Client: The target is an addiction module toxin of the RelE/StbE family, from Pseudomonadota.

Target sequence: MTPVWTPRALEDIAEVISYLAAENLQAADDLLARSLDLVEGTLVSQPNVGRPGRVEGTREAVVSPSYILVYRVTAHQIEILAFRHTSRLWPDQF

Starting minibinder sequence: MSEEEKKIVKEMEEELEKGEGEGREELKKEIKKFLKDILSSGESRNKKVKNTEEFIRVLFDRYPSYAKLILKIDMLFIRLVEEMEKQ

Here is the predicted structure of the unmutated complex.
């Protein structure tokens, strides 16, 4: 299984990192490290570890209490669809 | 440059030298050019941050297979800009 980031997901995580870094550089660095470990490690070895997502056909994995990663498992790939704050409104589809 | 800025630049250069792959030399050249531009910039902190966000977005579009490296580089540029603001 190979992880593939969508442009939305990359923009999401980059925006969050910039936001956190303005107040706490270590918190931003820690979030990035957790996210990469989740995507490159946990999801590769256990693609179905996340809960069924709010959007049909997606799954959700917790990165931290405040952030989740939205993804989809296909035959050959793990598609990282979004990186979102837990309180944010969800779209109807990705 | 302050000592902390030098450490961040060295860390960035170390990340760029790790690994191999198609298109990586072109990616490294673009990042090093932007690094030079940021280090010599007299623009405000907010402008540097906006320019960094725009640059990183271009890299994501052009080098999607390097997402992990680009995210690490993004974090290092953010650290560099914040450190430059302290000076």
């Amino acid at each position: 299984m190979t992880p593939v980031w969508t442009p939305r997901a990359l923009e999401d995580i980059a925006e969050v990192i910039s936001y956190l870094a303005a107040e706490n550089l270590q918190a931003a660095d820690d979030l990035l490290a957790r996210s990469l470990d989740l995507v490159e490690g946990t999801l590769v070895s256990q693609p179905n570890v996340g809960r069924p997502g709010r959007v049909e056909g997606t799954r959700e994995a917790v990165v931290s209490p405040s952030y989740i990663l939205v993804y989809r498992v296909t035959a050959h790939q793990i598609e990282i669809l979004a990186f979102r704050h837990t309180s944010r409104l969800w779209p109807d589809q990705f | 440059m302050s000592e902390e800025e030098k450490k961040i630049v060295k860390e960035m250069e170390e990340e760029l030298e790790k690994g191999e792959g198609e298109g990586r030399e072109e990616l490294k050249k673009e990042i090093k050019k932007f690094l030079k531009d940021i280090l010599s910039s007299g623009e405000s902190r907010n402008k540097k941050v906006k320019n960094t966000e725009e640059f990183i977005r271009v890299l994501f579009d052009r080098y999607p297979s390097y997402a992990k490296l680009i995210l690490k580089i993004d974090m290092l540029f953010i650290r560099l800009v914040e450190e430059m603001e302290k000076q």

Consultant: All the structures and binding effects here come from computation, not from measurement.

Client: What does Glu53→Val do to the binder in the first round?

Consultant: It is predicted to bind much more weakly. Position 53, in the binder's third helix, only grazes target Ser18 with either side chain. Elsewhere, binder Ala67 and Leu71 lose target Leu10, while new contacts form with target Glu11, Ile17 and Ala22. Removing the acidic side chain may shift how the binder sits, though the local contact does not explain the loss.

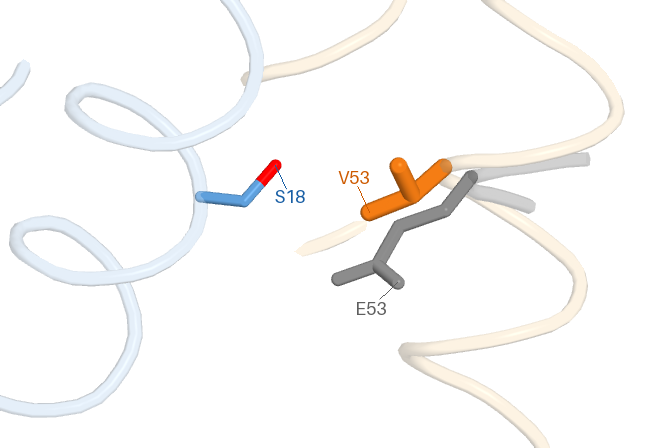
Glu53→Val beside target Ser18, with the old side chain in gray, the new one in orange and target residues in blue. Throughout, dashed lines are the polar contacts of just the one model drawn; the discussion ignores those that don't recur across predictions.

Client: How about Asp74→Thr?

Consultant: The modelled interface deteriorates. Both residues just brush target Ala14 from the binder's fourth helix, so the contacts offer no explanation. Threonine removes a charge and branches close to the backbone, which helices tend to dislike, and either could contribute.

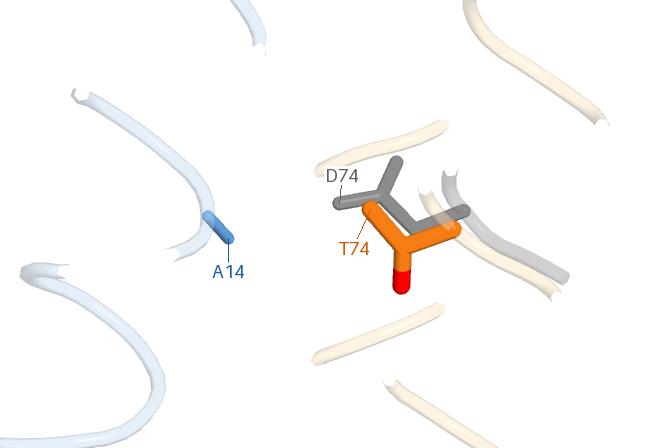
Asp74→Thr near target Ala14.

Client: And Leu76→Lys, in the same helix?

Consultant: That substitution is predicted to stabilize the complex, and it enters the parent sequence, the best design so far. Neither leucine nor lysine keeps a steady contact with the target, so the benefit is presumably indirect. Lysine may suit the local surroundings better or alter the binder's charge favorably.

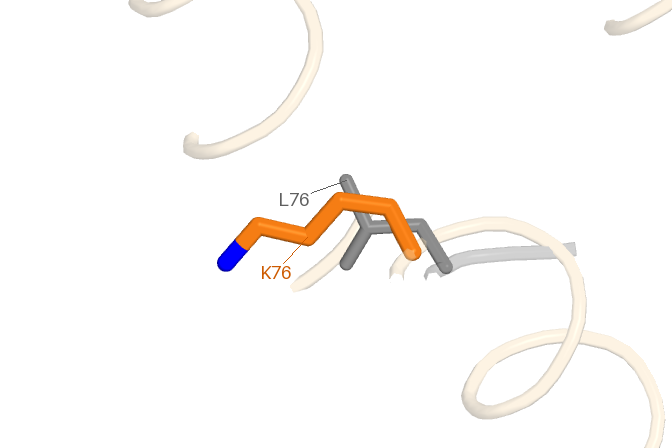
Leu76→Lys, with no target residue close enough to be drawn.

Client: With Lys76 in place, what comes of Met75→Lys?

Consultant: The modelled interface deteriorates sharply. Methionine, in the fourth helix, lies against target Ala28, Asp29 and Leu32. Lysine keeps these, reaches target Ile17 and forms a salt bridge with Asp29. Binder Lys68 also pairs with target Glu40, but Leu71 loses target Trp5, Glu82 loses target Leu25, and the parent's hydrogen bond from Glu53 to target Ser18 disappears. The salt bridges probably cannot repay the cost of putting a charge among largely nonpolar neighbors.

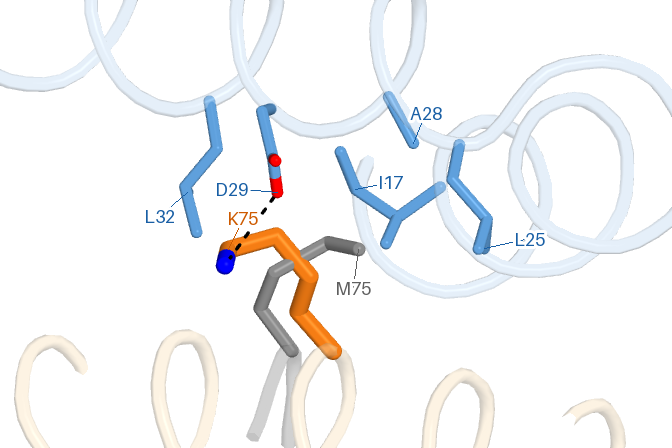
Met75→Lys among target Ile17, Leu25, Ala28, Asp29 and Leu32.

Client: What happens with Ile78→Phe?

Consultant: This variant is predicted to bind far more weakly. Isoleucine, further along the fourth helix, has only glancing contact with target Ile17, Ser18, Ala21 and Leu25, whereas phenylalanine rests directly against Ser18 and Ala21. Closer contact is therefore not enough. A bulky, wholly nonpolar ring may be a poor neighbor for the serine hydroxyl.

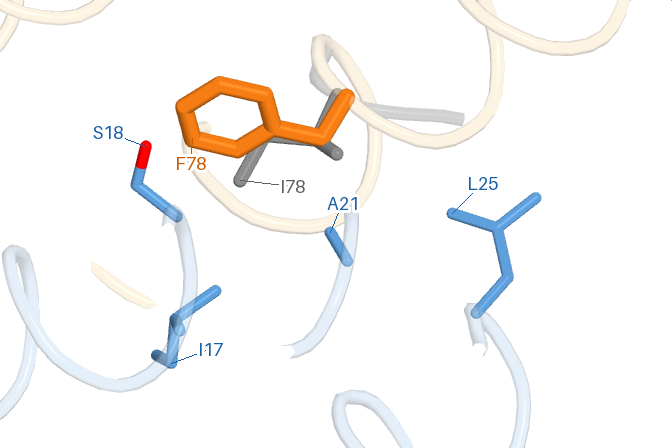
Ile78→Phe facing target Ile17, Ser18, Ala21 and Leu25.

Client: How does Ala67→Asp fare?

Consultant: Predicted binding is essentially unchanged, so the parent sequence keeps alanine. Both residues touch target Trp5 and Leu10 from the early part of the fourth helix, although with aspartate, binder Phe60 loses target Ala14. A charge beside such hydrophobic residues is often costly. Perhaps this position lies near enough to the rim for the carboxylate to stay in water.

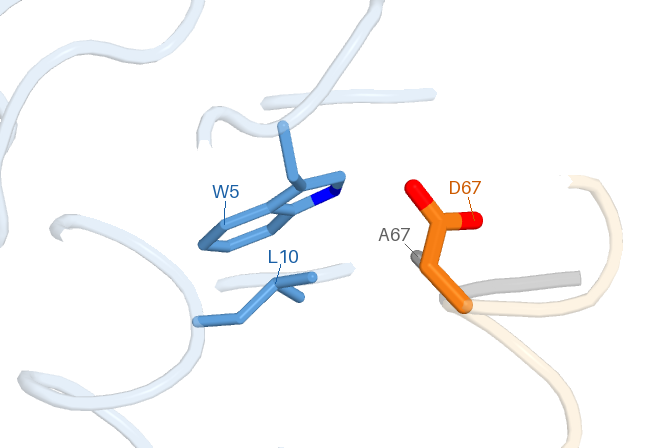
Ala67→Asp next to target Trp5 and Leu10.

Client: What about Glu53→Pro?

Consultant: It is predicted to destabilize the complex. The binder's glutamate hydrogen-bonds to target Ser18, while proline makes no lasting contact. That bond need not be the cause, though. Like valine, proline removes the negative charge, and it can also disturb a helix because its backbone nitrogen cannot donate a hydrogen bond.

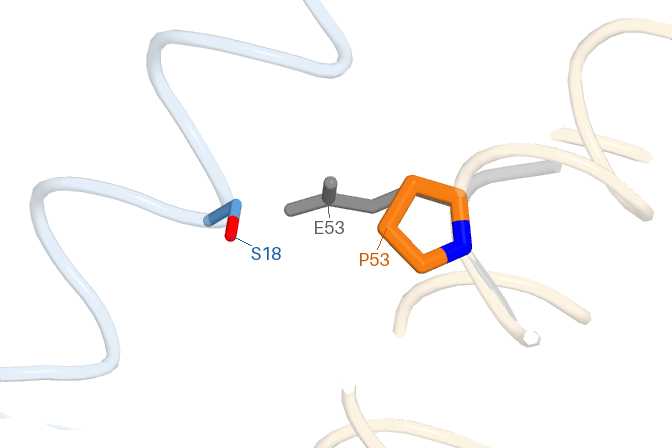
Ile-free Glu53→Pro near target Ser18.

Client: What does the round with Met75→His show?

Consultant: A large drop in predicted binding. Histidine retains target Ala28, Asp29 and Leu32, adds Ile17 and hydrogen-bonds to Asp29. Meanwhile, binder Glu53 loses its bond to target Ser18, and Phe60 loses target Ala14. As with lysine, a polar link to Asp29 seems a poor trade for methionine's flexible, nonpolar chain.

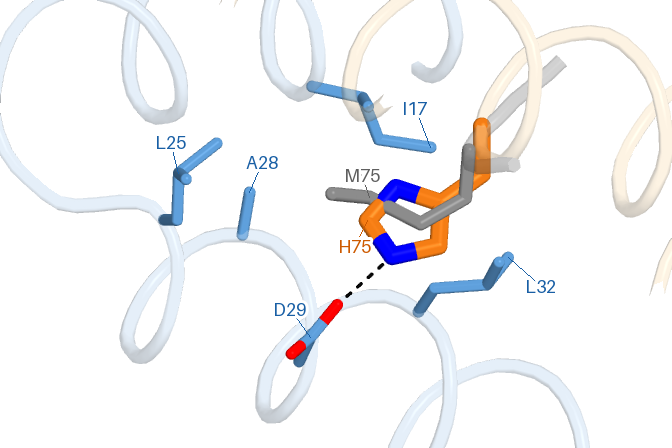
Met75→His with target Ile17, Leu25, Ala28, Asp29 and Leu32.

Client: And if the substitution is Leu71→Ala?

Consultant: The modelled interface deteriorates severely, to the point that the binder cannot be placed on the target with any confidence. In the parent, this fourth-helix leucine nestles among target Trp5, Leu10, Ile13 and Leu32. Alanine's methyl group could fill little of that space, which suggests that leucine is a central hydrophobic anchor.

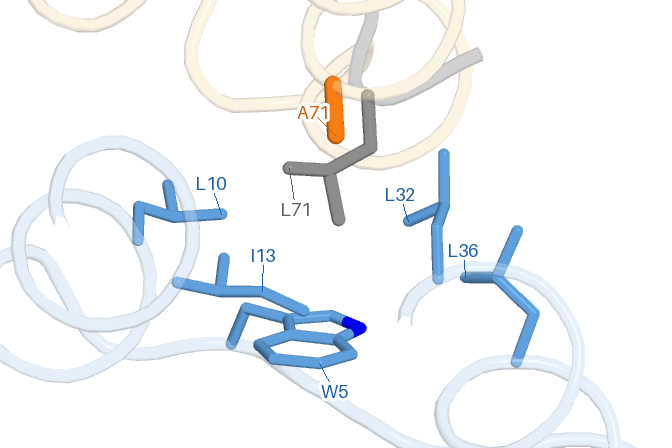
Leu71→Ala amid target Trp5, Leu10, Ile13, Leu32 and Leu36.

Client: How does Leu71→Ile compare with the parent?

Consultant: It is predicted to bind much more weakly. Isoleucine still meets target Trp5, Leu10 and Ile13 but no longer reaches Leu32, and binder Phe60 slips off target Ala14. The two side chains have the same size and similar hydrophobicity, but isoleucine branches nearer the backbone. The site appears to need leucine's shape as well as its bulk.

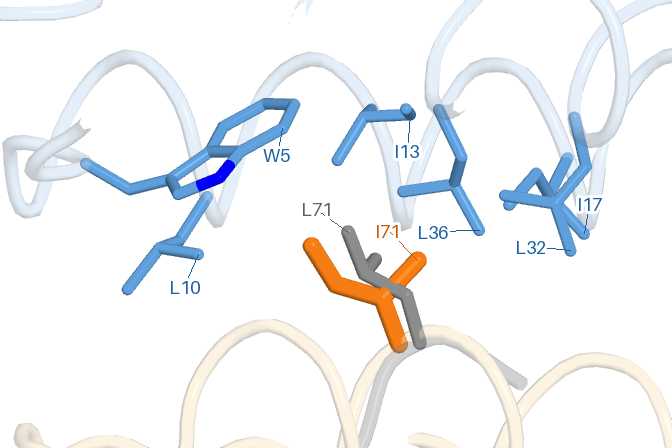
Leu71→Ile surrounded by target Trp5, Leu10, Ile13, Ile17, Leu32 and Leu36.

Client: What is the result for Met75→Leu?

Consultant: The complex is predicted to be less stable, though the loss is smaller than with lysine or histidine. Leucine holds on to target Ala28, Asp29 and Leu32 and adds Ile17, but binder Leu71 loses target Trp5, and the bond from Glu53 to target Ser18 breaks. Staying nonpolar probably limits the damage, while a branched chain may fit less easily than methionine's.

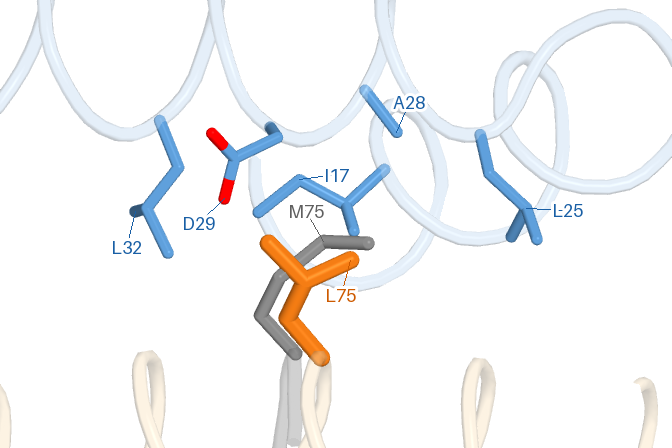
Met75→Leu against target Ile17, Leu25, Ala28, Asp29 and Leu32.

Client: What about Arg45→Tyr, in the binder's third helix?

Consultant: The modelled interface is neither better nor worse to speak of, and arginine stays. It only skims target Ala22, and tyrosine has no consistent contact, so this position looks peripheral. The hydrogen bond between binder Glu53 and target Ser18 also vanishes, at no evident cost.

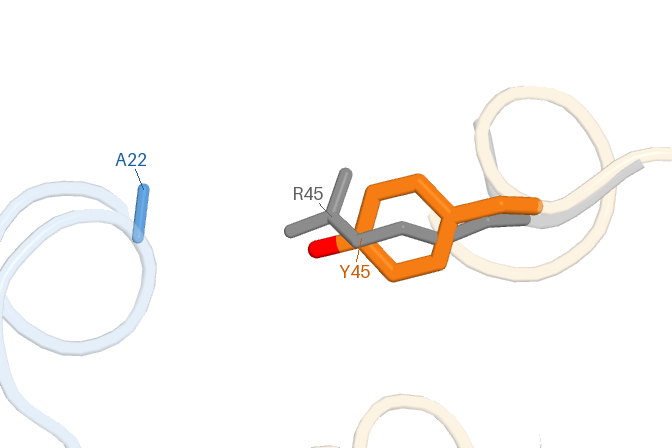
Arg45→Tyr near target Ala22.

Client: Where does Glu53→Asp leave the design?

Consultant: About level with the parent in predicted binding, so glutamate is retained. The shorter aspartate loses the hydrogen bond to target Ser18 and makes no other steady contact. Since aspartate is tolerated while valine and proline are not, the acidic or polar character of this position probably matters more than that particular bond.

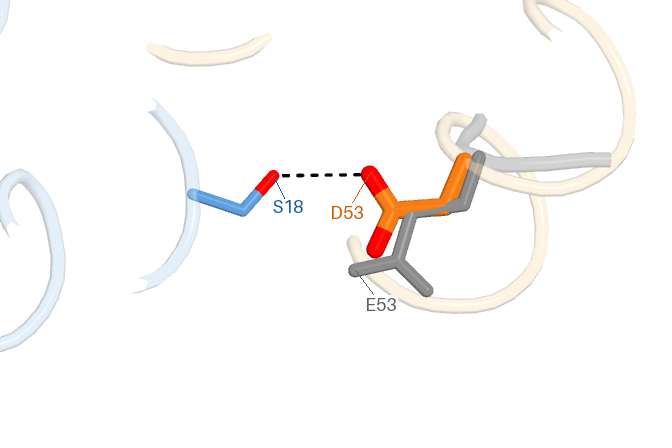
Glu53→Asp beside target Ser18.

Client: What follows from Met75→Asn?

Consultant: It is predicted to destabilize the complex greatly. Asparagine hydrogen-bonds to target Asp29 and touches Leu32, but gives up Ala28. Binder Arg79 gains a salt bridge to Asp29 and Glu82 meets target Ala21, while Phe60 loses target Ala14. Lysine, histidine and asparagine all engage Asp29 and all fare badly, which suggests that nonpolar packing is this position's main job.

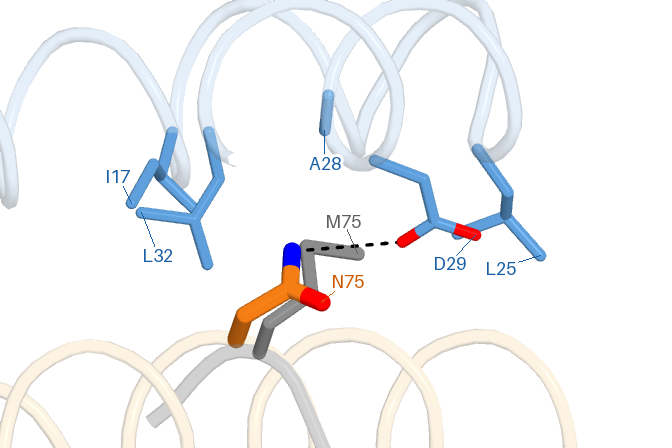
Met75→Asn among target Ile17, Leu25, Ala28, Asp29 and Leu32.

Client: How does the binder respond to Phe60→Leu?

Consultant: Its predicted binding is far weaker. From the third helix, phenylalanine spans target Leu10 and Ala14, whereas leucine reaches only Leu10. Binder Ala67 loses target Trp5 and Leu10, and Glu53 loses its bond to target Ser18. In exchange, binder Leu71 meets target Ala14, Met75 meets Ile17, and Asp74 hydrogen-bonds to Ser18. This reshuffling suggests that the broad ring helps hold the binder in register.

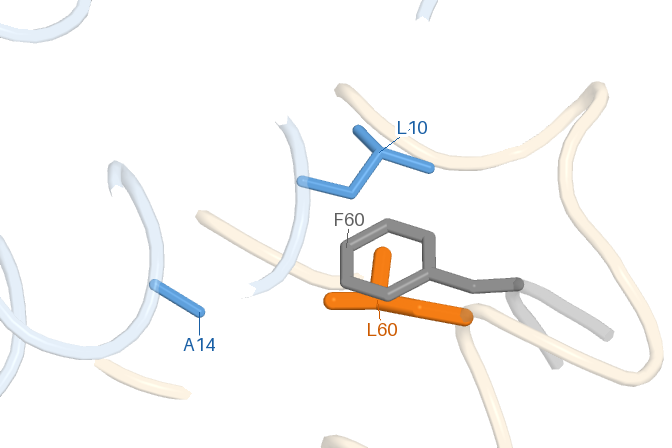
Phe60→Leu facing target Leu10 and Ala14.

Client: What does Ile78→His do?

Consultant: The binder is predicted to bind more tightly, and histidine joins Lys76 in the parent sequence. In place of isoleucine's glancing contacts, histidine settles against target Ser18 and Ala21, and binder Glu53 now lies against Ser18 as well. Phenylalanine touches the same target residues with the opposite outcome, so the contacts alone do not explain the gain. A smaller, more polar ring plausibly suits the serine's surroundings better, although no hydrogen bond from histidine appears.

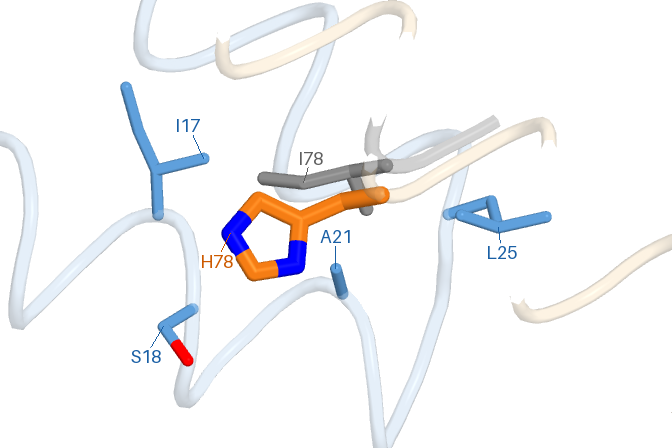
Ile78→His facing target Ile17, Ser18, Ala21 and Leu25.

Client: And Arg79→Lys, on that parent?

Consultant: It makes no real difference to the predicted stability of the complex and is not carried forward. Arginine, in the fourth helix, rests on target Leu25. Lysine instead lies against target Asp29 and forms a salt bridge with it, while binder Arg45 comes up against target Ala22. The contacts gained and lost may roughly cancel.

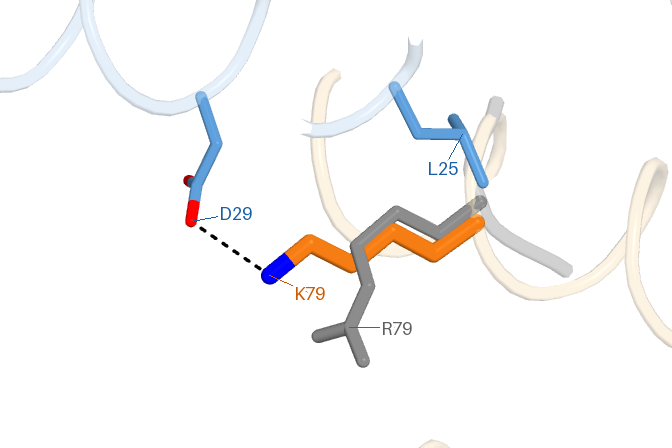
Arg79→Lys near target Leu25 and Asp29.

Client: Which design is best overall?

Consultant: The one carrying Leu76→Lys + Ile78→His. It is predicted to bind much more tightly than the starting design, and its interface is modelled with confidence.

Final sequence: MSEEEKKIVKEMEEELEKGEGEGREELKKEIKKFLKDILSSGESRNKKVKNTEEFIRVLFDRYPSYAKLILKIDMKFHRLVEEMEKQ

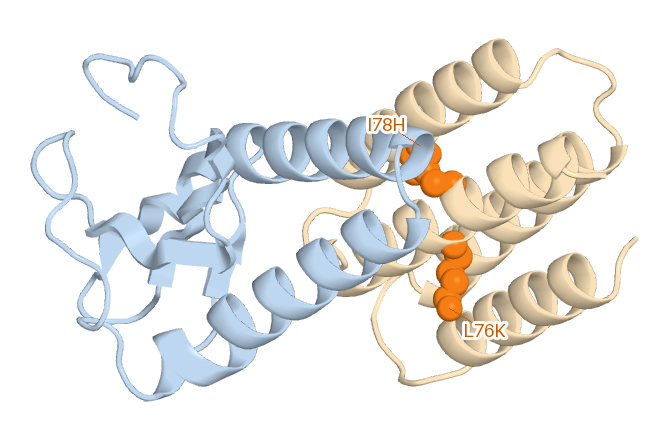
The whole final complex, with the target in pale blue, the binder in pale orange and the side chains that differ from the start as orange spheres.

Client: So what does this target want from a binder?

Consultant: The predictions favor a well-fitted hydrophobic center, supplied mainly by the binder's fourth helix. They call for leucine at 71, set among target Trp5, Leu10, Ile13 and Leu32, and flexible methionine at 75, against target Ala28, Asp29 and Leu32. From the third helix, the ring of Phe60 covers target Leu10 and Ala14.

Around that center, they favor polar side chains: histidine at 78 by target Ser18 and Ala21, an acidic residue at 53, aspartate over threonine at 74, and lysine over leucine at 76, away from the target. Binder Lys68 and Lys72 against target Leu36, and Glu82 against target Leu25, complete the interface, though none is varied here. Positions 45, 67 and 79 each tolerate the substitution tried.

The predictions argue against shrinking or reshaping the side chains at 60, 71 and 75, against phenylalanine at 78, and against valine or proline at 53. They also discourage giving up nonpolar packing at 75 for a salt bridge or hydrogen bond to target Asp29.